# Designing a minibinder against a 2Fe-2S domain protein

The target is a 2Fe-2S iron-sulfur cluster binding domain-containing protein. The site is mostly loop: a stretch rich in glycine and cysteine, bordered by acidic side chains.

Target sequence: MSIKVVFADSEVEAQWTEGSILEFAEKNGVMPDFGCRGGACGSCETRLLDGDVTYFEEPAYEPEQGHVLLCCSRPKEGIEQLKIDA

Starting binder, a helical protein of 92 residues: NQLDFARREGLSPRSLFYLYKMFEPIFRKNPNASRRELMELFEERSEIMLNRESLIRNFEEMMREDGREVSREEMYRLMREMFEVMLRERFQ

Predicted complex (target, then binder):
Amino acid sequence: MSIKVVFADSEVEAQWTEGSILEFAEKNGVMPDFGCRGGACGSCETRLLDGDVTYFEEPAYEPEQGHVLLCCSRPKEGIEQLKIDA
Amino acid sequence: NQLDFARREGLSPRSLFYLYKMFEPIFRKNPNASRRELMELFEERSEIMLNRESLIRNFEEMMREDGREVSREEMYRLMREMFEVMLRERFQ
């Protein structure tokens, strides 16, 4: 169940641990955009390049196709890689 | 301006940025919207912010790091005043 997370623009990769994808990025020195940290404002909306995510709760803001909200999501169980355009 | 607003309200740079990022996508994604249309989007966003426990808690925590406690009424006021500043900048 080891998931590799790649932040393509920052050229950072690490093995997934826990929390939200936004929190994971911050721990690894990547600084994605964010706002409300709860899925309402859309400021953490980021293009998903590979893999899939699961949301902790259904976000009120609906991301565009191919985008995800980093602040309220985690990598979907069972994927090998999550790649984020951040 | 946004700095004058923050000074009047005693908001830290982090708290000002938090309020800014809460609403900045409305302006970016609606470059041709009228003032009225933007206010409608504000009311929709503010309603969500004030009716989800997780979002209320995030707002409370941000303000508590500034040493202030805020009611839902105060949250709405801060959100609205911030949005009004952003509207003025948009339509100057």
């Amino acid at each position: 169940m080891s998931i590799k997370v790649v932040f393509a623009d920052s050229e950072v990769e690490a093995q997934w641990t826990e929390g939200s994808i936004l929190e994971f990025a911050e721990k690894n020195g990547v600084m994605p955009d964010f706002g409300c940290r709860g899925g309402a404002c859309g400021s953490c909306e980021t293009r998903l390049l590979d893999g899939d995510v699961t949301y902790f709760e259904e976000p009120a803001y609906e991301p565009e196709q191919g985008h995800v909200l980093l602040c309220c999501s985690r990598p979907k169980e069972g994927i090998e890689q999550l790649k984020i355009d951040a | 301006n946004q700095l004058d607003f923050a000074r009047r309200e005693g908001l830290s740079p982090r708290s000002l940025f938090y309020l800014y990022k809460m609403f900045e996508p409305i302006f970016r994604k609606n470059p041709n919207a009228s003032r009225r249309e933007l206010m409608e989007l504000f009311e929709e966003r503010s309603e969500i912010m004030l009716n989800r426990e997780s979002l209320i808690r995030n707002f409370e925590e941000m303000m508590r790091e500034d040493g202030r406690e805020v009611s839902r009424e105060e949250m709405y006021r801060l959100m609205r005043e911030m949005f009004e500043v952003m509207l003025r900048e948009r339509f100057q």

At the outset, binder helices 2, 3 and 4 meet the target loop spanning Asp33 to Ser43, with further contacts at target Glu45 and between Glu57 and Tyr61. All structures here come from a model, and the effects on binding are predicted from those structures, not measured.

Every candidate is built from, and compared with, the current lead, the best design so far. Mutations always refer to the binder.

## R52H

R52H is predicted to destabilize the complex greatly. Binder Arg52, in the loop between helices 3 and 4, hydrogen-bonds to the backbone of target Glu58 and rests against Ala60. The shorter histidine may not reach that backbone, but the model finds no reliable placement for this candidate.

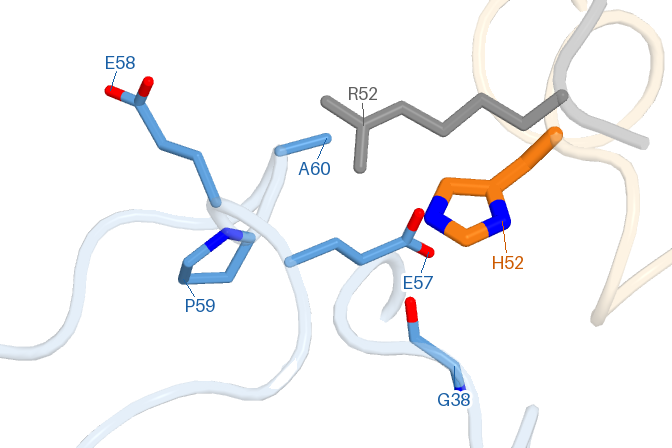
R52H overlaid on the earlier pose near target Gly38, Glu58 and Ala60, with the old side chain gray, the new one orange and target residues blue. The close-ups each come from a single predicted structure, whose polar contacts are dashed; the description keeps to bonds found in a majority of the models.

## P25D, R45T and M49L

With P25D, R45T and M49L, the binder is much less likely to bind, by the model. In the lead, Pro25 on helix 2 touches target Ser43. On helix 3, Arg45 hydrogen-bonds to the target's Ala40 backbone and Met49 meets its Cys36. No dependable pose emerges, and the blame cannot be divided.

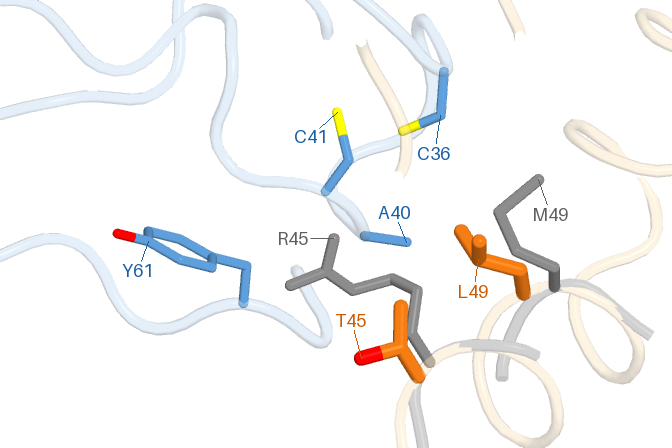
R45T and M49L overlaid on the earlier pose beside target Cys36, Ala40 and Cys41.

## E24Q, R52Y and N58D

E24Q, R52Y and N58D together lower predicted affinity sharply. Binder Glu24 on helix 2 only grazes target Ser43, but Asn58 on helix 4 hydrogen-bonds to the target backbone at Cys36 and Arg37. Aspartate lacks asparagine's donor group, which may matter, although Arg52 is also replaced and the new pose is uncertain.

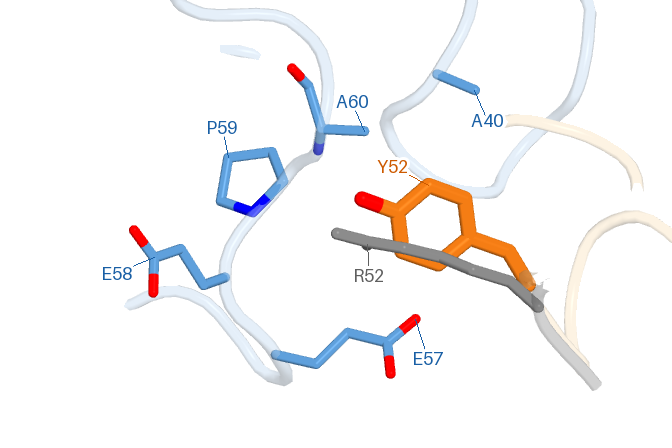
R52Y overlaid on the earlier pose near target Glu57, Glu58 and Ala60.

## R52M

R52M badly underperforms in silico. Methionine is long and flexible, but cannot donate the hydrogen bond that binder Arg52 gives target Glu58. That loss is a plausible cause, though the model cannot place the candidate with confidence.

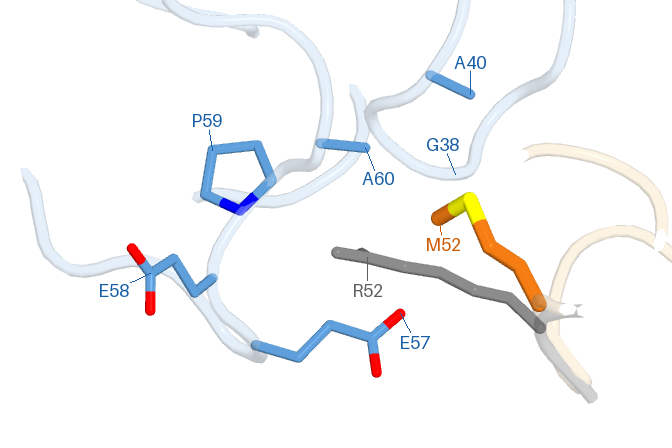
R52M overlaid on the earlier pose near target Ala40, Glu58 and Ala60.

## K21R, I48V and R52N

The modelled interaction gets far weaker with K21R, I48V and R52N. Binder Lys21 on helix 2 forms a salt bridge with target Asp33 and a backbone hydrogen bond with Ser43, while Ile48 on helix 3 leans on target Ala60. The first two mutations are conservative, but Arg52 goes too, and no trustworthy pose results. The starting design remains the lead.

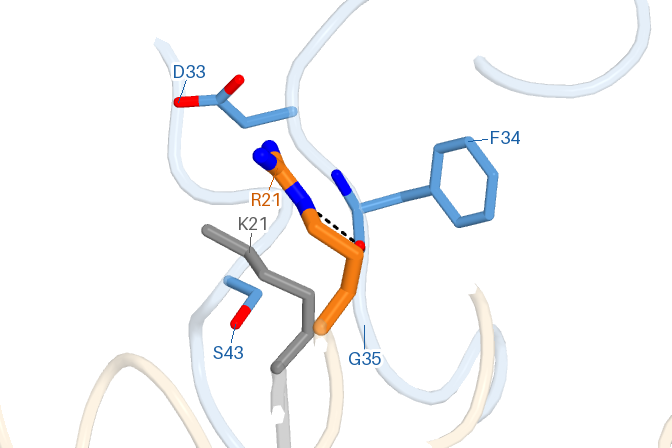
K21R with target Asp33, Phe34, Gly35 and Ser43.

## M22L

M22L is predicted to stabilize the complex substantially. On binder helix 2, Met22 only brushes target Cys41, whereas Leu22 settles against Cys36, a contact that binder Tyr18 gives up. The compact, branched leucine probably fits this nonpolar spot better. This candidate becomes the current lead.

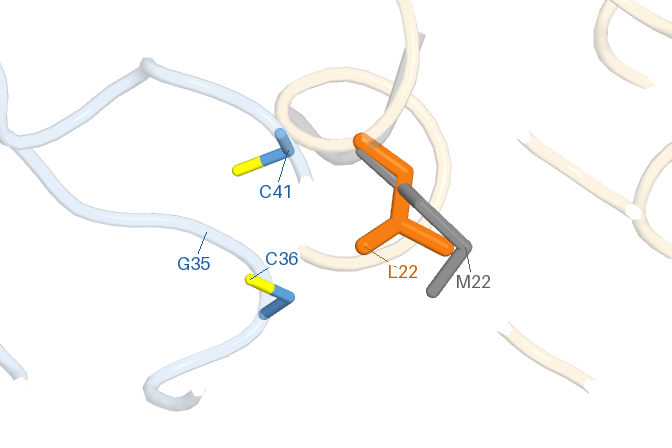
M22L with target Gly35, Cys36 and Cys41.

## L22V, K29L and L55F

Predicted affinity is far lower with L22V, K29L and L55F. The mutations shorten binder Leu22, remove the charge of Lys29 on helix 2, and enlarge Leu55 on helix 4, which covers target Cys36, Gly38 and Ala40. Without a credible pose, their effects stay entangled.

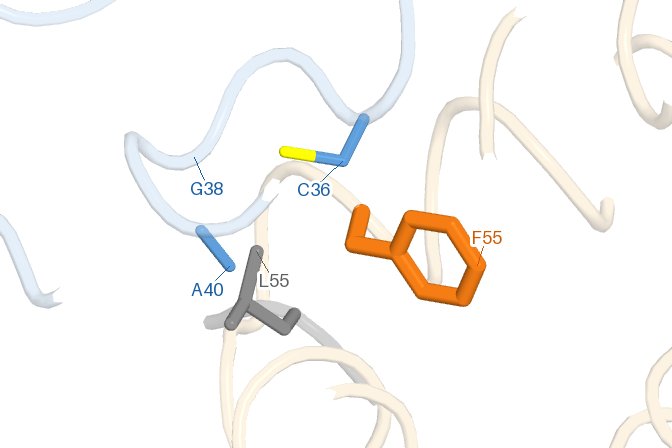
L55F with target Cys36, Gly38 and Ala40.

## L22F, I48M and M49E

L22F, I48M and M49E make binding much less likely, by the model. Binder Leu22 and Met49 both touch target Cys36, and Ile48 touches Ala60. A bulky ring or a carboxylate may suit the cysteine's surroundings poorly, but the placement is too uncertain to tell.

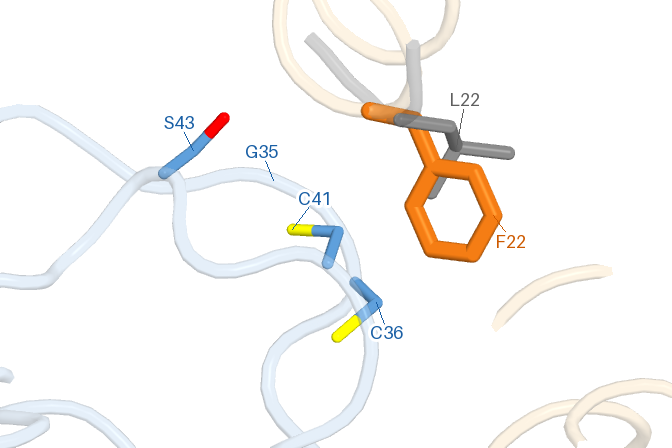
L22F overlaid on the earlier pose near target Cys36, Cys41 and Ser43.

## K29L

K29L alone is predicted to destabilize the complex severely, leaving no reliable pose. Binder Lys29 forms a salt bridge with target Glu45 and a hydrogen bond with Tyr61. Leucine can make neither, which suggests that this acidic edge needs a polar partner.

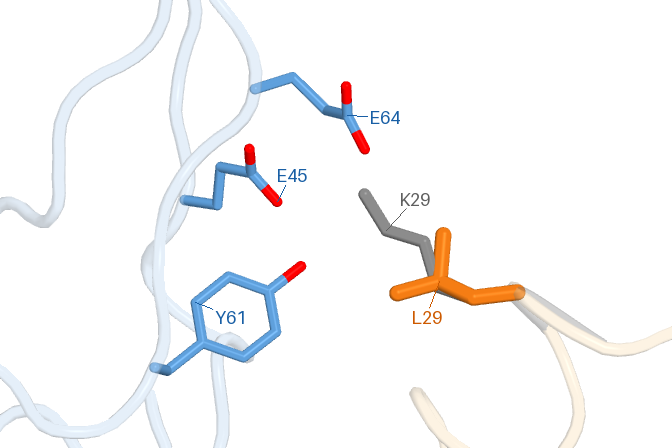
K29L overlaid on the earlier pose with target Glu45, Tyr61 and Glu64.

## R52H with Leu22 present

R52H underperforms the current lead in silico, this time with a defined pose. Binder His52 trades the hydrogen bond to target Glu58 for one to the Gly38 backbone, and lies against Ala40 and Ala60. Binder Arg45 loses its packing against target Ala40 and Cys41 and a bond to the Cys41 backbone, while binder Glu24 approaches the like-charged target Asp33. These costs may outweigh the gains, which include binder Tyr18 touching target Cys36 again.

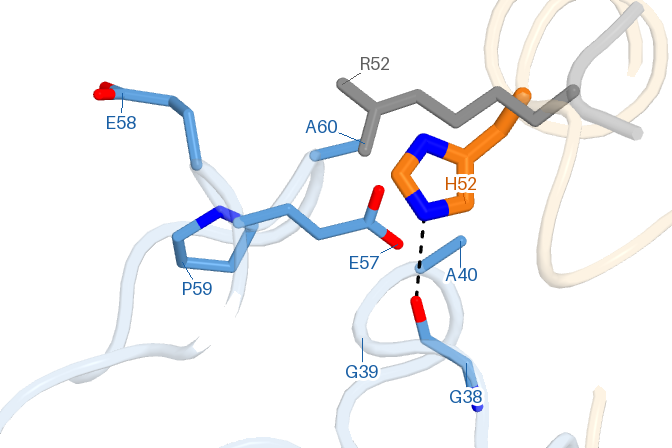
R52H with target Gly38, Ala40, Glu58 and Ala60.

## Y18F, R52H and I56V

Y18F, R52H and I56V together outperform the current lead in silico. On helix 2, binder Tyr18 lay against target Gly35. Phe18, lacking the hydroxyl, meets Cys36, and binder Phe17 gains contact with target Phe34. Binder His52 and Arg45 rearrange as in the previous candidate, and position 56 on helix 4 has no lasting target contact.

Since R52H alone lowers predicted affinity, the gain seems to need Y18F, I56V or both. Better nonpolar packing by Phe18 is a reasonable but untested explanation. All three mutations pass into the new lead.

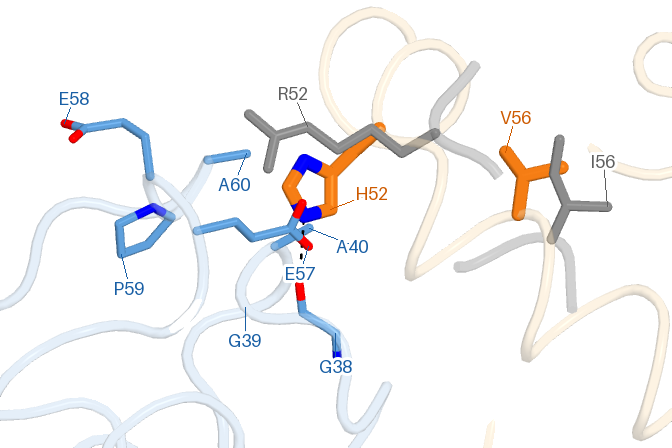
R52H and I56V, shown with target Gly38, Ala40, Glu58 and Ala60.

## S54G

With S54G, the modelled interaction gets much weaker. Binder Ser54 on helix 4 touches target Gly38 and hydrogen-bonds to Glu57. Glycine does neither and may also loosen the helix. Binder His52 gains packing against target Gly38, but Arg45 loses its bond to the target's Ala60 backbone.

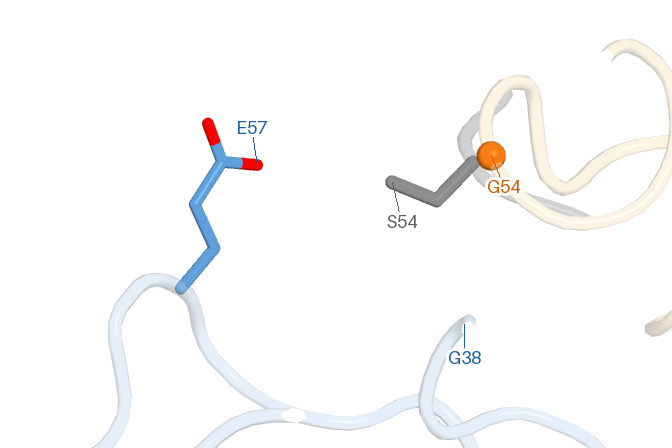
S54G with target Gly38 and Glu57.

## S15T, I48V and R90K

S15T, I48V and R90K lower predicted affinity. Binder positions 15 on helix 2 and 90 on helix 5 make no consistent target contact, and position 48 skims target Ala60 with either side chain. The contacts do not explain the decline.

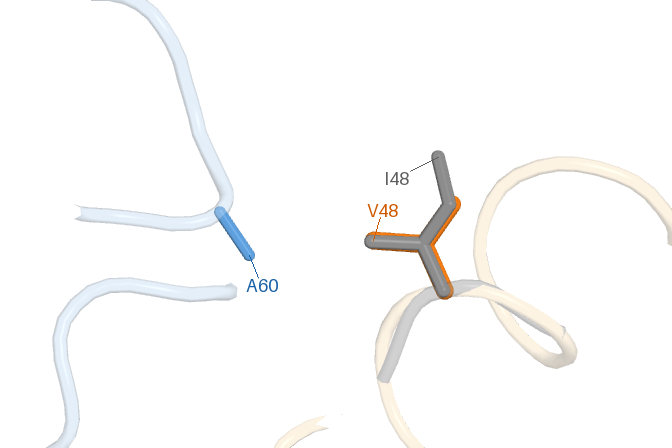
I48V beside target Ala60.

## Q2R, K29R and L55F

This candidate, carrying Q2R, K29R and L55F, is far less likely to bind, by the model. Binder position 2 on helix 1 stays out of the interface. Arg29 keeps the links to target Glu45 and Tyr61 and adds a bond to the Gly42 backbone, but loses the lead's salt bridge with Glu64.

Binder Phe55 still covers target Cys36 and Ala40, yet binder Lys21 and Ser54 lose their packing against target Ser43 and Gly38, respectively. The larger side chains may disturb the fit, though no mutation is isolated.

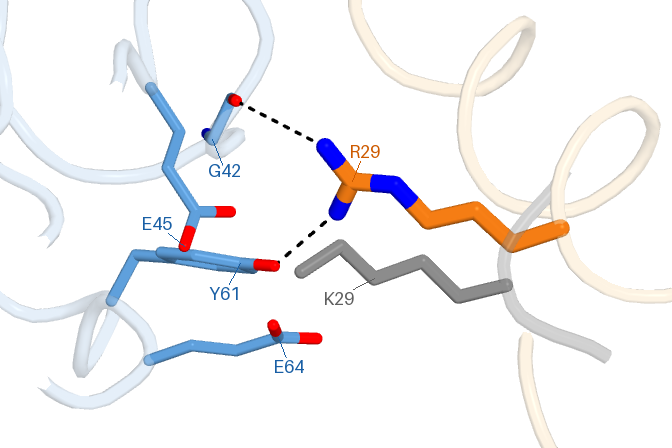
K29R with target Gly42, Glu45, Tyr61 and Glu64.

## F17R, L22F and L55N

F17R, L22F and L55N are predicted to destabilize the complex greatly. In the lead, binder Phe17 meets target Phe34, and Leu22 and Leu55 flank target Cys36. Adding charge, bulk and polarity at once may spoil this hydrophobic surface, and the model offers no convincing pose.

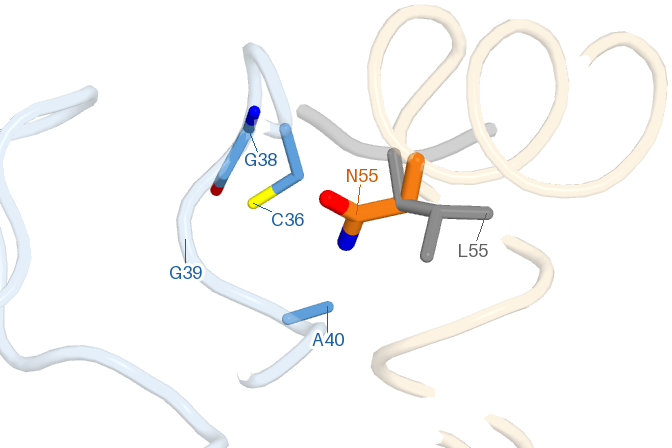
L55N with target Cys36, Gly38 and Ala40.

## S15T

S15T by itself underperforms in silico, so it could account for the earlier decline with I48V and R90K. Neither side chain at binder position 15 holds a target contact. Threonine's branching might strain helix 2, but the interface offers no explanation.

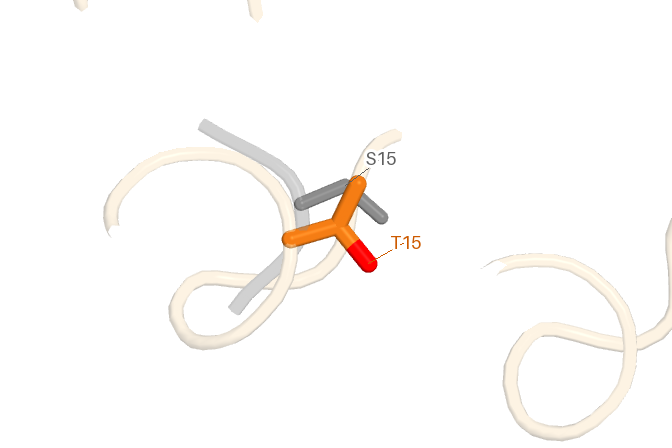
S15T, with no target residue close enough to be drawn.

## I48V

I48V leaves predicted affinity essentially unchanged. Binder Val48 rests against target Ala60, which isoleucine only skims, so this position appears to tolerate losing a methyl group. The lead keeps Ile48.

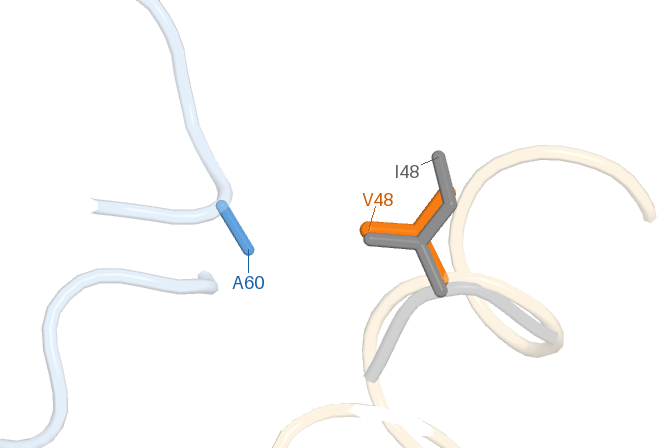
I48V next to target Ala60.

## P25I

Predicted affinity is much lower with P25I. Binder Pro25 fits against target Ser43, whereas isoleucine meets Gly42 and Tyr61, and binder Lys21 loses its own packing against Ser43. Proline's compact ring, or its effect on the shape of helix 2, probably helps seat this region.

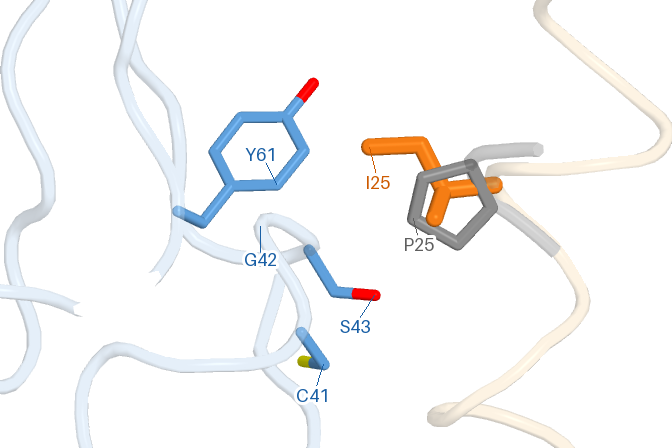
P25I with target Gly42, Ser43 and Tyr61.

## The resulting design

The best design carries Y18F, M22L, R52H and I56V. It far outperforms the start in silico, and its interface is modelled with confidence.

Final sequence: NQLDFARREGLSPRSLFFLYKLFEPIFRKNPNASRRELMELFEERSEIMLNHESLVRNFEEMMREDGREVSREEMYRLMREMFEVMLRERFQ

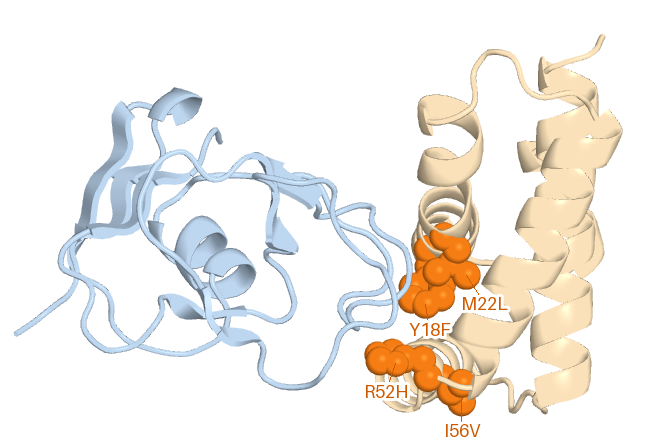
The final complex, with the target pale blue, the binder pale orange and the side chains that differ from the start as orange spheres.

## What this target wants from a binder

The predictions favor a hydrophobic cover for the target's cysteine loop. Binder Phe18, Leu22 and Leu55 surround target Cys36, while Met49 meets target Cys41 and Phe17 meets target Phe34. Leucine at position 22 has the clearest individual support.

Around this core, the model favors lysines facing the acidic rim: binder Lys21 toward target Asp33, and Lys29 toward target Glu45, Glu64 and Tyr61. Small side chains suit two other spots, with binder Pro25 against target Ser43 and Ser54 bonding to target Glu57. Binder Arg45, His52 and Asn58 supply hydrogen bonds to exposed target backbone, although His52 is part of a predicted gain only alongside Y18F and I56V.

The predictions argue against removing the charge at binder position 29, deleting the side chain at 54, placing isoleucine at 25 or threonine at 15, and replacing Arg52 on its own. Phenylalanine at 22 or 55 also fares poorly in the model, but appears only in combinations, so that warning is less certain.